Interviewer: Our starting design is a 90-residue minibinder against large ribosomal subunit protein uL18c from Bathycoccaceae, possibly a single domain of it.

The target is: MTPKEAKRQQRHRKIRSKISGSSERPRISVYRSNQHVYVQVIDDENQKTIAALGTMSASVKAVIGSEEWKGKTVESAEQVGKMLGAVCVEKGITQAVFDRGGFLYHGRVKAIADGARAAGVAM

The binder starts as: SDEDEIKDEVKVLKKNKKKLKKLYKIAKKMKKDDKKKLKKLMKEMKKVLIDVDMEGLIPVFGEPMEVQGPAAPLKDLIEILENQIEELEQ

Backbone model:
Amino acid sequence: MTPKEAKRQQRHRKIRSKISGSSERPRISVYRSNQHVYVQVIDDENQKTIAALGTMSASVKAVIGSEEWKGKTVESAEQVGKMLGAVCVEKGITQAVFDRGGFLYHGRVKAIADGARAAGVAM
Amino acid sequence: SDEDEIKDEVKVLKKNKKKLKKLYKIAKKMKKDDKKKLKKLMKEMKKVLIDVDMEGLIPVFGEPMEVQGPAAPLKDLIEILENQIEELEQ
């Protein structure tokens, strides 16, 4: 096995080692494209989506604006996180496990987590 | 729970990416008020999201497909799947 093959296999095991959520501490799962972010809150024990939101959602556009470039910003990602966190708290969910979805924890991905924490969701 | 599971996951992602590219071509050429074709595109997009374990995002992609048109949400979903394939194949 070459060193390059060994490194690739190690990275794949890291990705496959997925975080799991529960009813009391659901999983916040994040996906991003170049233009937008998408987030869902998942109770893995019951295979149930508790909440989901993205920068394309009408509710988010009502706050950040409808211009296409508004979906790319750290500020819009933070707003998504705040709105998502508020929904969680309204449903009695005050803690979660953050699943960065294979994306680096910075920029828009980090902003989502920061927004959810600001709304009252411990992570 | 090893390299075979990753290859299977990549295969599922690639199959669905190819399907989404076909849907995207239709979305770019369709008339903006073609409600029948839009409903068909949304049904196929839902099947993709279920198949790739993103079922919770069905309304998040579906709402803008209905309001703003199907092309941009489908393009974003293709890019999301492409990023996941790239991560798994590294």

How does it sit?

Designer: Its third and fourth helices lie against the target's strands and neighbouring loops. Binder Met54, Leu57, Val60, Phe61 and Ile80 cover a patch around target Tyr31 and Tyr38, while binder Asp76 and Glu79 hydrogen-bond to the loop carrying target Ser33 and Asn34. Every structure and outcome here is computed, not measured.

Interviewer: Each round mutates the incumbent, the best design so far. Would changing phenylalanine 61 to lysine, isoleucine 80 to valine and glutamate 89 to glutamine hurt the binder's grip?

Designer: Yes, predicted binding weakens sharply, and no reliable pose emerges. Binder Phe61 and Ile80 normally rest against the target's tyrosines, while Glu89 has no steady partner. Lysine may suit that aromatic patch poorly, but the mutations can't be separated.

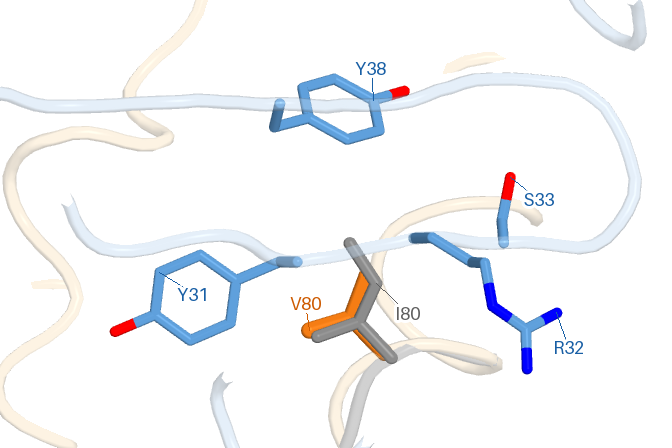
Isoleucine 80 to valine, overlaid on the incumbent's pose near target Tyr31 and Tyr38, with the old side chain gray, the new orange and the target blue. Only one of the repeated predictions is pictured each time, with dashes for its possible hydrogen bonds; a bond that most other predictions lack is treated as absent in the text.

Interviewer: Describe the change in predicted affinity from glycine 56 to alanine.

Designer: It falls steeply, with no trustworthy pose. Binder Gly56 hydrogen-bonds through its backbone to target Gln40, an approach probably too close to admit even a methyl group.

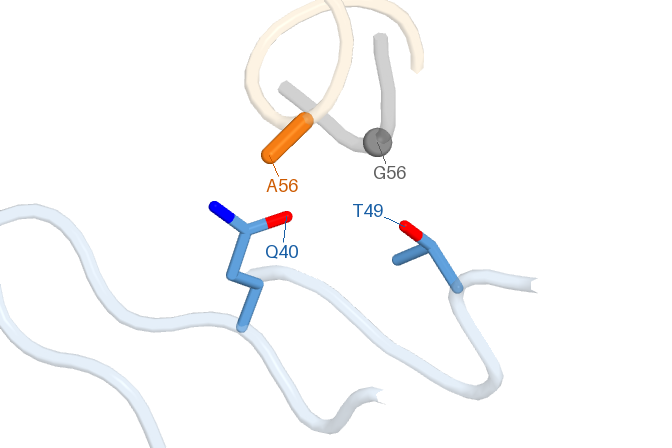
Glycine 56 to alanine, beside target Gln40 and Thr49.

Interviewer: How do glutamate 3 to arginine, valine 60 to alanine and glutamate 63 to serine alter recognition?

Designer: Predicted recognition worsens. Binder Ala60 keeps target Tyr38 but no longer reaches Ala52 or Leu53, and binder Ser63 loses glutamate's hydrogen bond to the target's Ala58 backbone. Position 3 stays uninvolved. The pose shifts, pairing binder Asp53 with target Arg13, which apparently doesn't compensate.

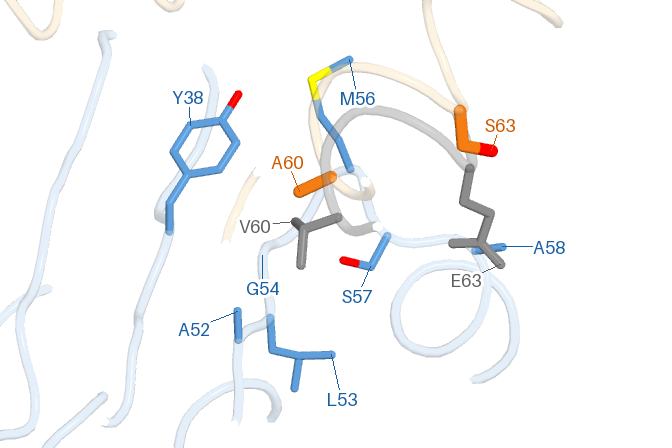
Valine 60 to alanine and glutamate 63 to serine, near target Tyr38, Leu53 and Ala58.

Interviewer: Would asparagine 83 to glutamate loosen the binder's hold?

Designer: No, it is predicted to tighten it. The asparagine only grazes target Arg32 and Phe103. Glutamate, longer and negative, forms a salt bridge with the arginine and lies against the ring, which plausibly explains the gain. This becomes the incumbent.

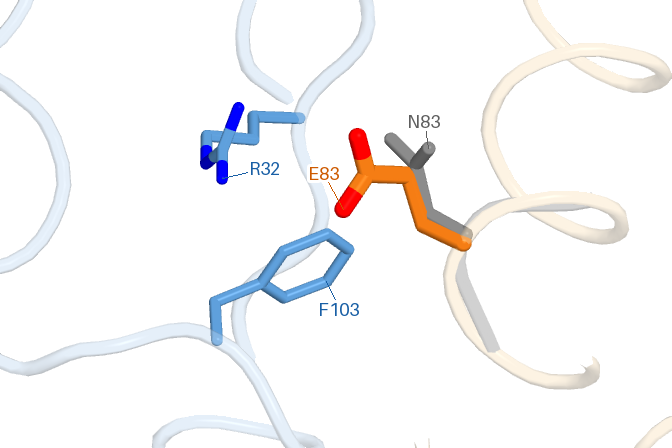
Asparagine 83 to glutamate, with the old binder overlaid on the new pose by target Arg32 and Phe103.

Interviewer: What happens to affinity with aspartate 76 to isoleucine, isoleucine 80 to asparagine and glutamate 87 to histidine?

Designer: Predicted affinity plunges, leaving no dependable pose. Isoleucine cannot make binder Asp76's hydrogen bonds to target Ser33 and Tyr38, and asparagine brings a polar group to the tyrosine patch. Binder Glu87, which touches target Gly102, changes too, so the blame is unclear.

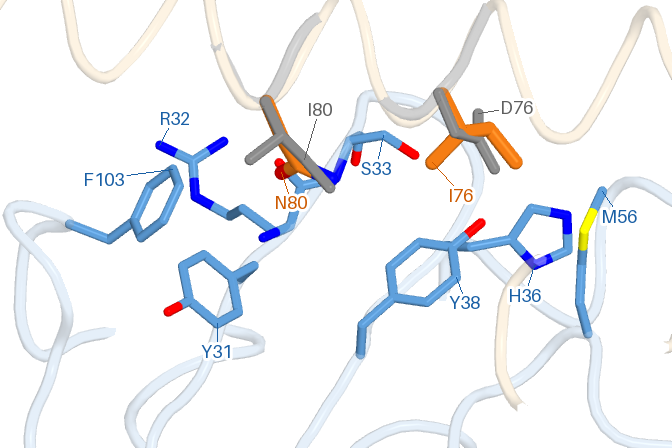
Aspartate 76 to isoleucine and isoleucine 80 to asparagine, overlaid near target Tyr31, Ser33 and Tyr38.

Interviewer: How does glutamate 63 to leucine affect recognition?

Designer: It worsens in the prediction. Leucine cannot hydrogen-bond to the target's Ala58 backbone and finds no replacement contact. The binder's first helix also loses touch with target Ile15 and Arg16, so the cost may extend beyond this site.

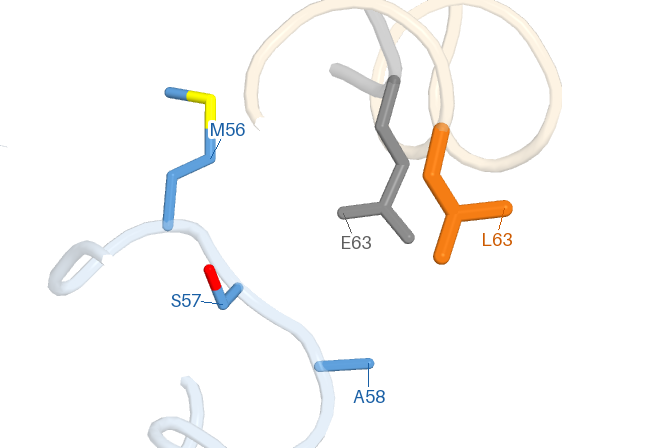
Glutamate 63 to leucine, near target Met56, Ser57 and Ala58.

Interviewer: Would methionine 54 to glutamine, valine 60 to leucine and glutamate 63 to tryptophan hurt the grip?

Designer: Yes, predicted binding is far weaker, without a credible pose. Glutamine is a more polar partner for target Tyr31, leucine may crowd the space by target Ala52 and Leu53, and tryptophan removes the acid that bonds to target Ala58. Any could contribute.

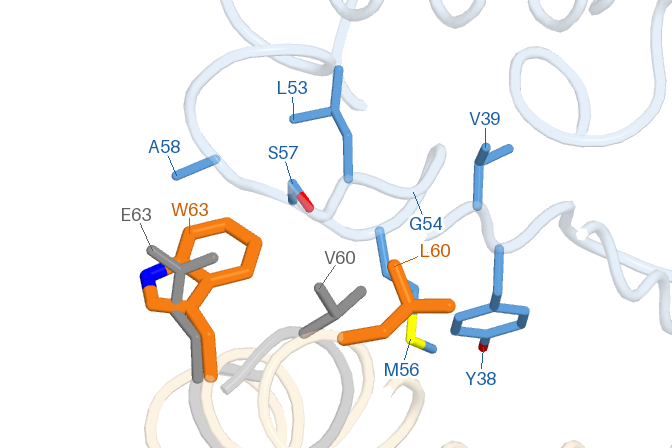
Valine 60 to leucine and glutamate 63 to tryptophan, overlaid near target Tyr38, Leu53 and Ala58.

Interviewer: Describe the effect on affinity of phenylalanine 61 to methionine.

Designer: Predicted affinity holds about steady. Both side chains lie against target Tyr38, suggesting that a sizeable hydrophobic group suffices without a ring. The incumbent keeps phenylalanine.

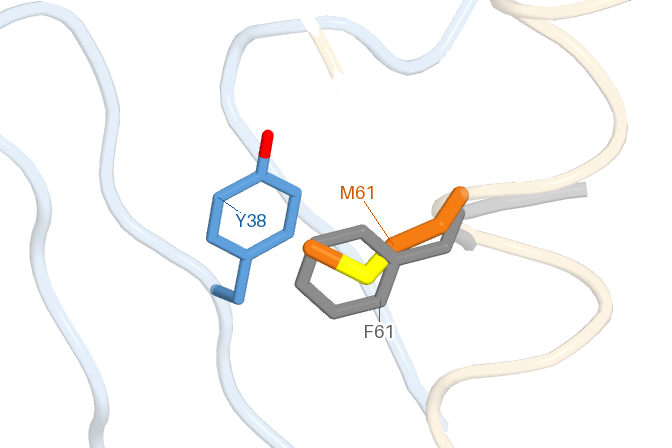
Phenylalanine 61 to methionine, beside target Tyr38.

Interviewer: How does glutamate 83 to arginine change recognition?

Designer: Modelled recognition deteriorates badly, and no pose is convincing. A positive side chain replaces the salt-bridge partner of target Arg32, so repulsion is a likely cause.

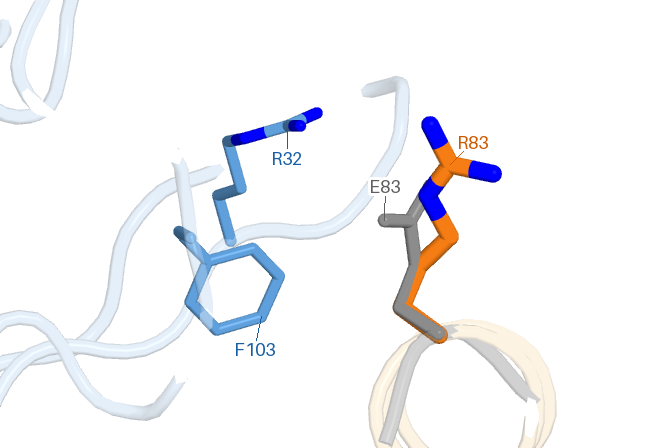
Glutamate 83 to arginine, overlaid by target Arg32 and Phe103.

Interviewer: Would glutamate 83 to alanine weaken the hold?

Designer: Yes, greatly, the prediction says, again with no reliable pose. Alanine offers neither charge for target Arg32 nor reach toward Phe103. Still, the original asparagine holds a pose with little contact, so those losses don't fully explain the drop.

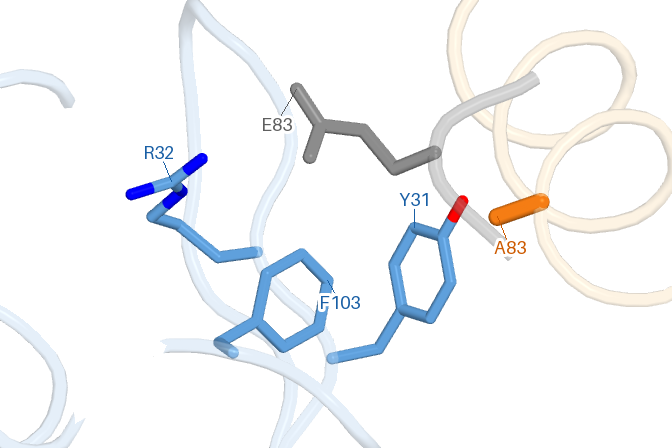
Glutamate 83 to alanine, near target Tyr31, Arg32 and Phe103.

Interviewer: What follows for affinity from glutamate 5 to valine, aspartate 53 to glutamate and glycine 56 to leucine?

Designer: Predicted affinity drops heavily, and the pose is uncertain. In the incumbent, binder Glu5 touches target Ile15, and binder Asp53 pairs with target Arg13 and Arg27. Since alanine alone is so costly at binder position 56, the bulkier leucine is the leading suspect.

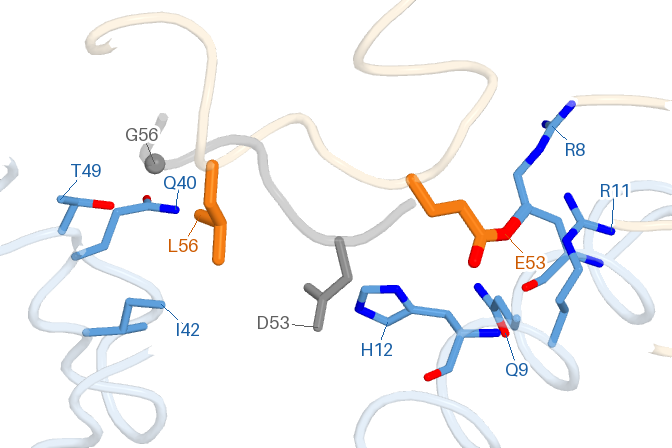
Aspartate 53 to glutamate and glycine 56 to leucine, near target His12, Gln40 and Ile42.

Interviewer: How does isoleucine 80 to methionine alter recognition?

Designer: Predicted recognition is essentially unchanged. Methionine keeps target Tyr31 and Tyr38 and adds Arg32, while contacts elsewhere come and go. The site seems to accept another hydrophobic shape, but the incumbent stays.

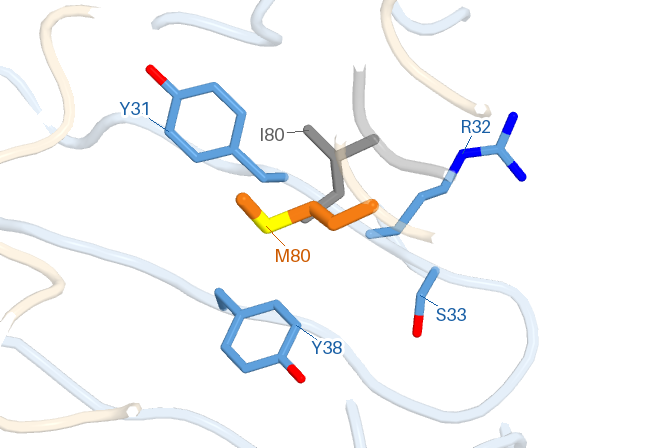
Isoleucine 80 to methionine, among target Tyr31, Arg32, Ser33 and Tyr38.

Interviewer: Would leucine 57 to phenylalanine hurt the grip?

Designer: Yes, it is expected to weaken binding. The ring keeps target Tyr31, Tyr38 and Gln40 and adds Val39 and Ala52. But binder Glu9 and Asp51 lose their salt bridges to target Arg16 and Arg8, respectively. Extra bulk at the centre may disturb the edges.

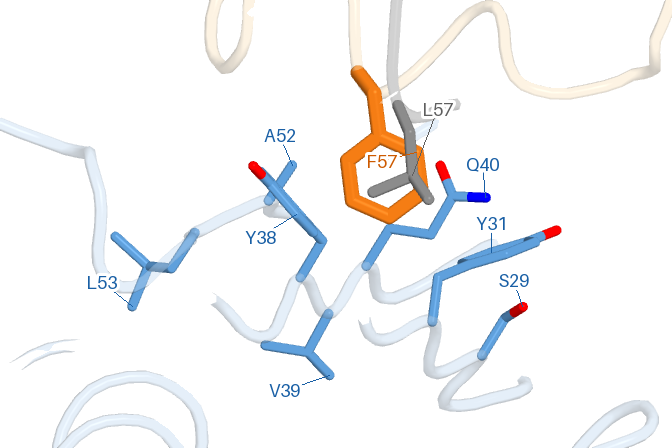
Leucine 57 to phenylalanine, among target Tyr31, Tyr38, Val39, Gln40 and Ala52.

Interviewer: Describe the affinity change from aspartate 51 to phenylalanine, valine 60 to threonine and glutamate 63 to histidine.

Designer: Computed affinity falls a long way, with no dependable pose. Phenylalanine cannot keep the salt bridge to target Arg8, threonine brings a hydroxyl to a hydrophobic spot, and histidine replaces the partner of target Ala58. Their separate costs are unknown.

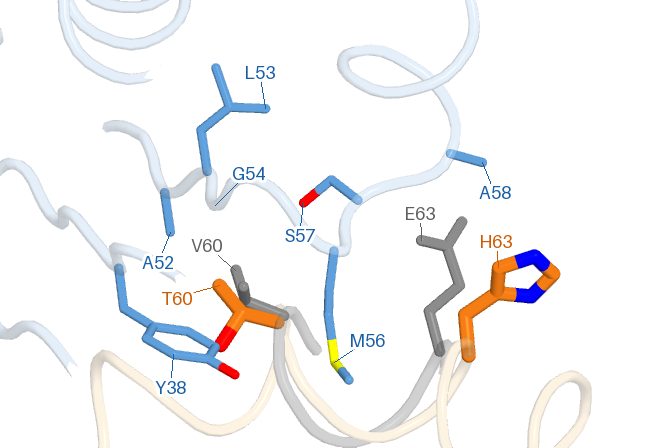
Valine 60 to threonine and glutamate 63 to histidine, overlaid near target Tyr38, Leu53 and Ala58.

Interviewer: How do glutamate 5 to aspartate, aspartate 8 to glutamate and glutamate 83 to phenylalanine affect recognition?

Designer: Predicted recognition improves. Binder position 5 still touches target Ile15, and position 8 remains uninvolved. Binder Phe83 gives up the salt bridge to target Arg32 but still meets Phe103, so aromatic packing may substitute for charge. No mutation earns sole credit, and all three enter the incumbent.

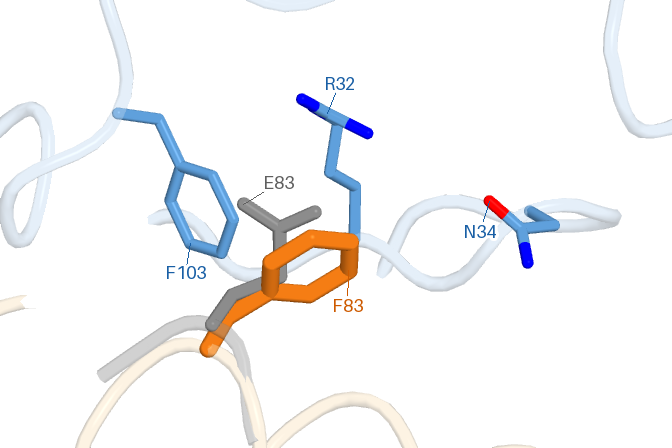
Glutamate 83 to phenylalanine, near target Arg32, Asn34 and Phe103.

Interviewer: Would proline 64 to tyrosine loosen the hold?

Designer: No, predicted binding strengthens. Proline touches only target Met56, whereas tyrosine also reaches His36. The pose shifts, and binder Asp53 leaves target Arg13 for a salt bridge with Arg27 and backbone hydrogen bonds with Tyr31 and Gln40. Both the wider packing and this reseating may help. Tyrosine is carried forward.

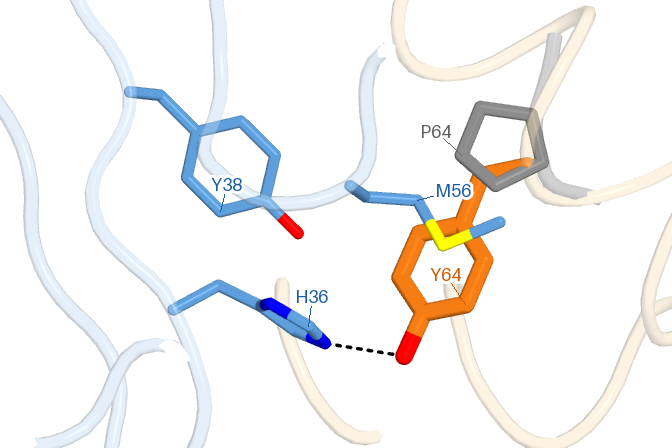
Proline 64 to tyrosine, near target His36, Tyr38 and Met56.

Interviewer: What happens to affinity with methionine 45 to phenylalanine, aspartate 51 to glutamate and isoleucine 80 to valine?

Designer: Predicted affinity rises, and all three are kept. Binder positions 45 and 51 have no steady target contact before or after. Binder Val80 retains target Tyr31, Ser33 and Tyr38 and adds Arg32, which also gains a salt bridge from binder Glu87. The credit can't be divided, but valine, also present in the first round, is evidently acceptable in this setting.

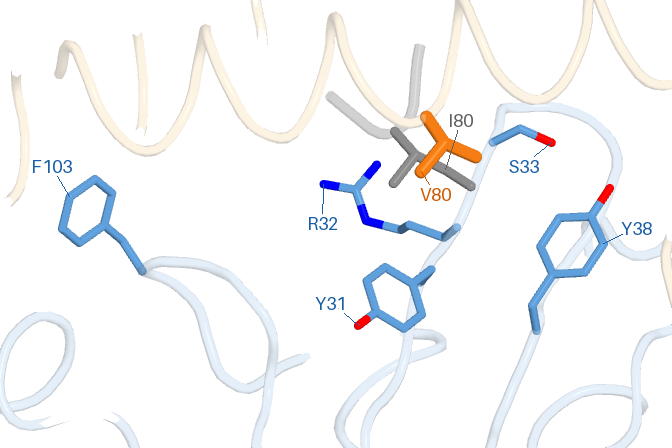
Isoleucine 80 to valine, among target Tyr31, Arg32, Ser33 and Tyr38.

Interviewer: Which design comes out best overall?

Designer: That last one, predicted to bind far better than the start, with a confidently modelled interface.

Its sequence is: SDEDDIKEEVKVLKKNKKKLKKLYKIAKKMKKDDKKKLKKLMKEFKKVLIEVDMEGLIPVFGEYMEVQGPAAPLKDLIEVLEFQIEELEQ

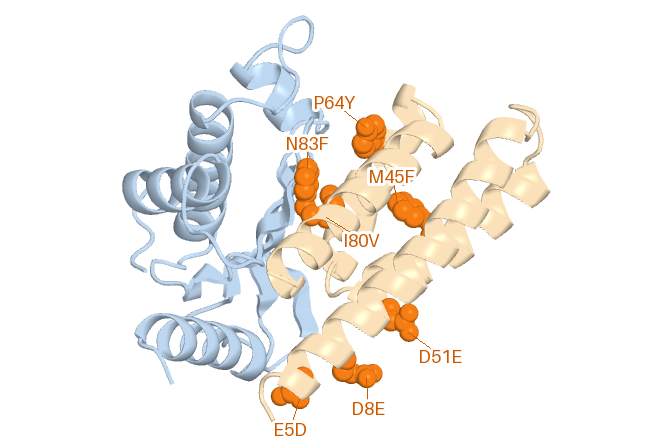
The final complex, with the target pale blue, the binder pale orange and side chains differing from the start as orange spheres.

Interviewer: So what does this target want from a binder?

Designer: The predictions favor well-fitted hydrophobic side chains over target Tyr31 and Tyr38: binder Met54, Leu57 and Val60, phenylalanine or methionine at 61, and valine, isoleucine or methionine at 80. They favor glycine at 56, against target Gln40, and tyrosine at 64, against target His36 and Met56. Binder position 83 does well with glutamate or, alongside other mutations, phenylalanine, which ends up against target Ser33 and Asn34.

Acids line the rim. Binder Asp53 and Glu87 pair with target Arg27 and Arg32, although Asp53 also sits near the like charge of target Asp99. Binder Glu63 hydrogen-bonds to the target's Ala58 backbone, and binder Asp76 and Glu79 to the target's Ser33 and Asn34 loop.

On the binder, the predictions argue against any side chain at 56, phenylalanine at 57, leucine at 63, and arginine or alanine at 83. Replacing Val60 also looks risky, though it is only tested in combination.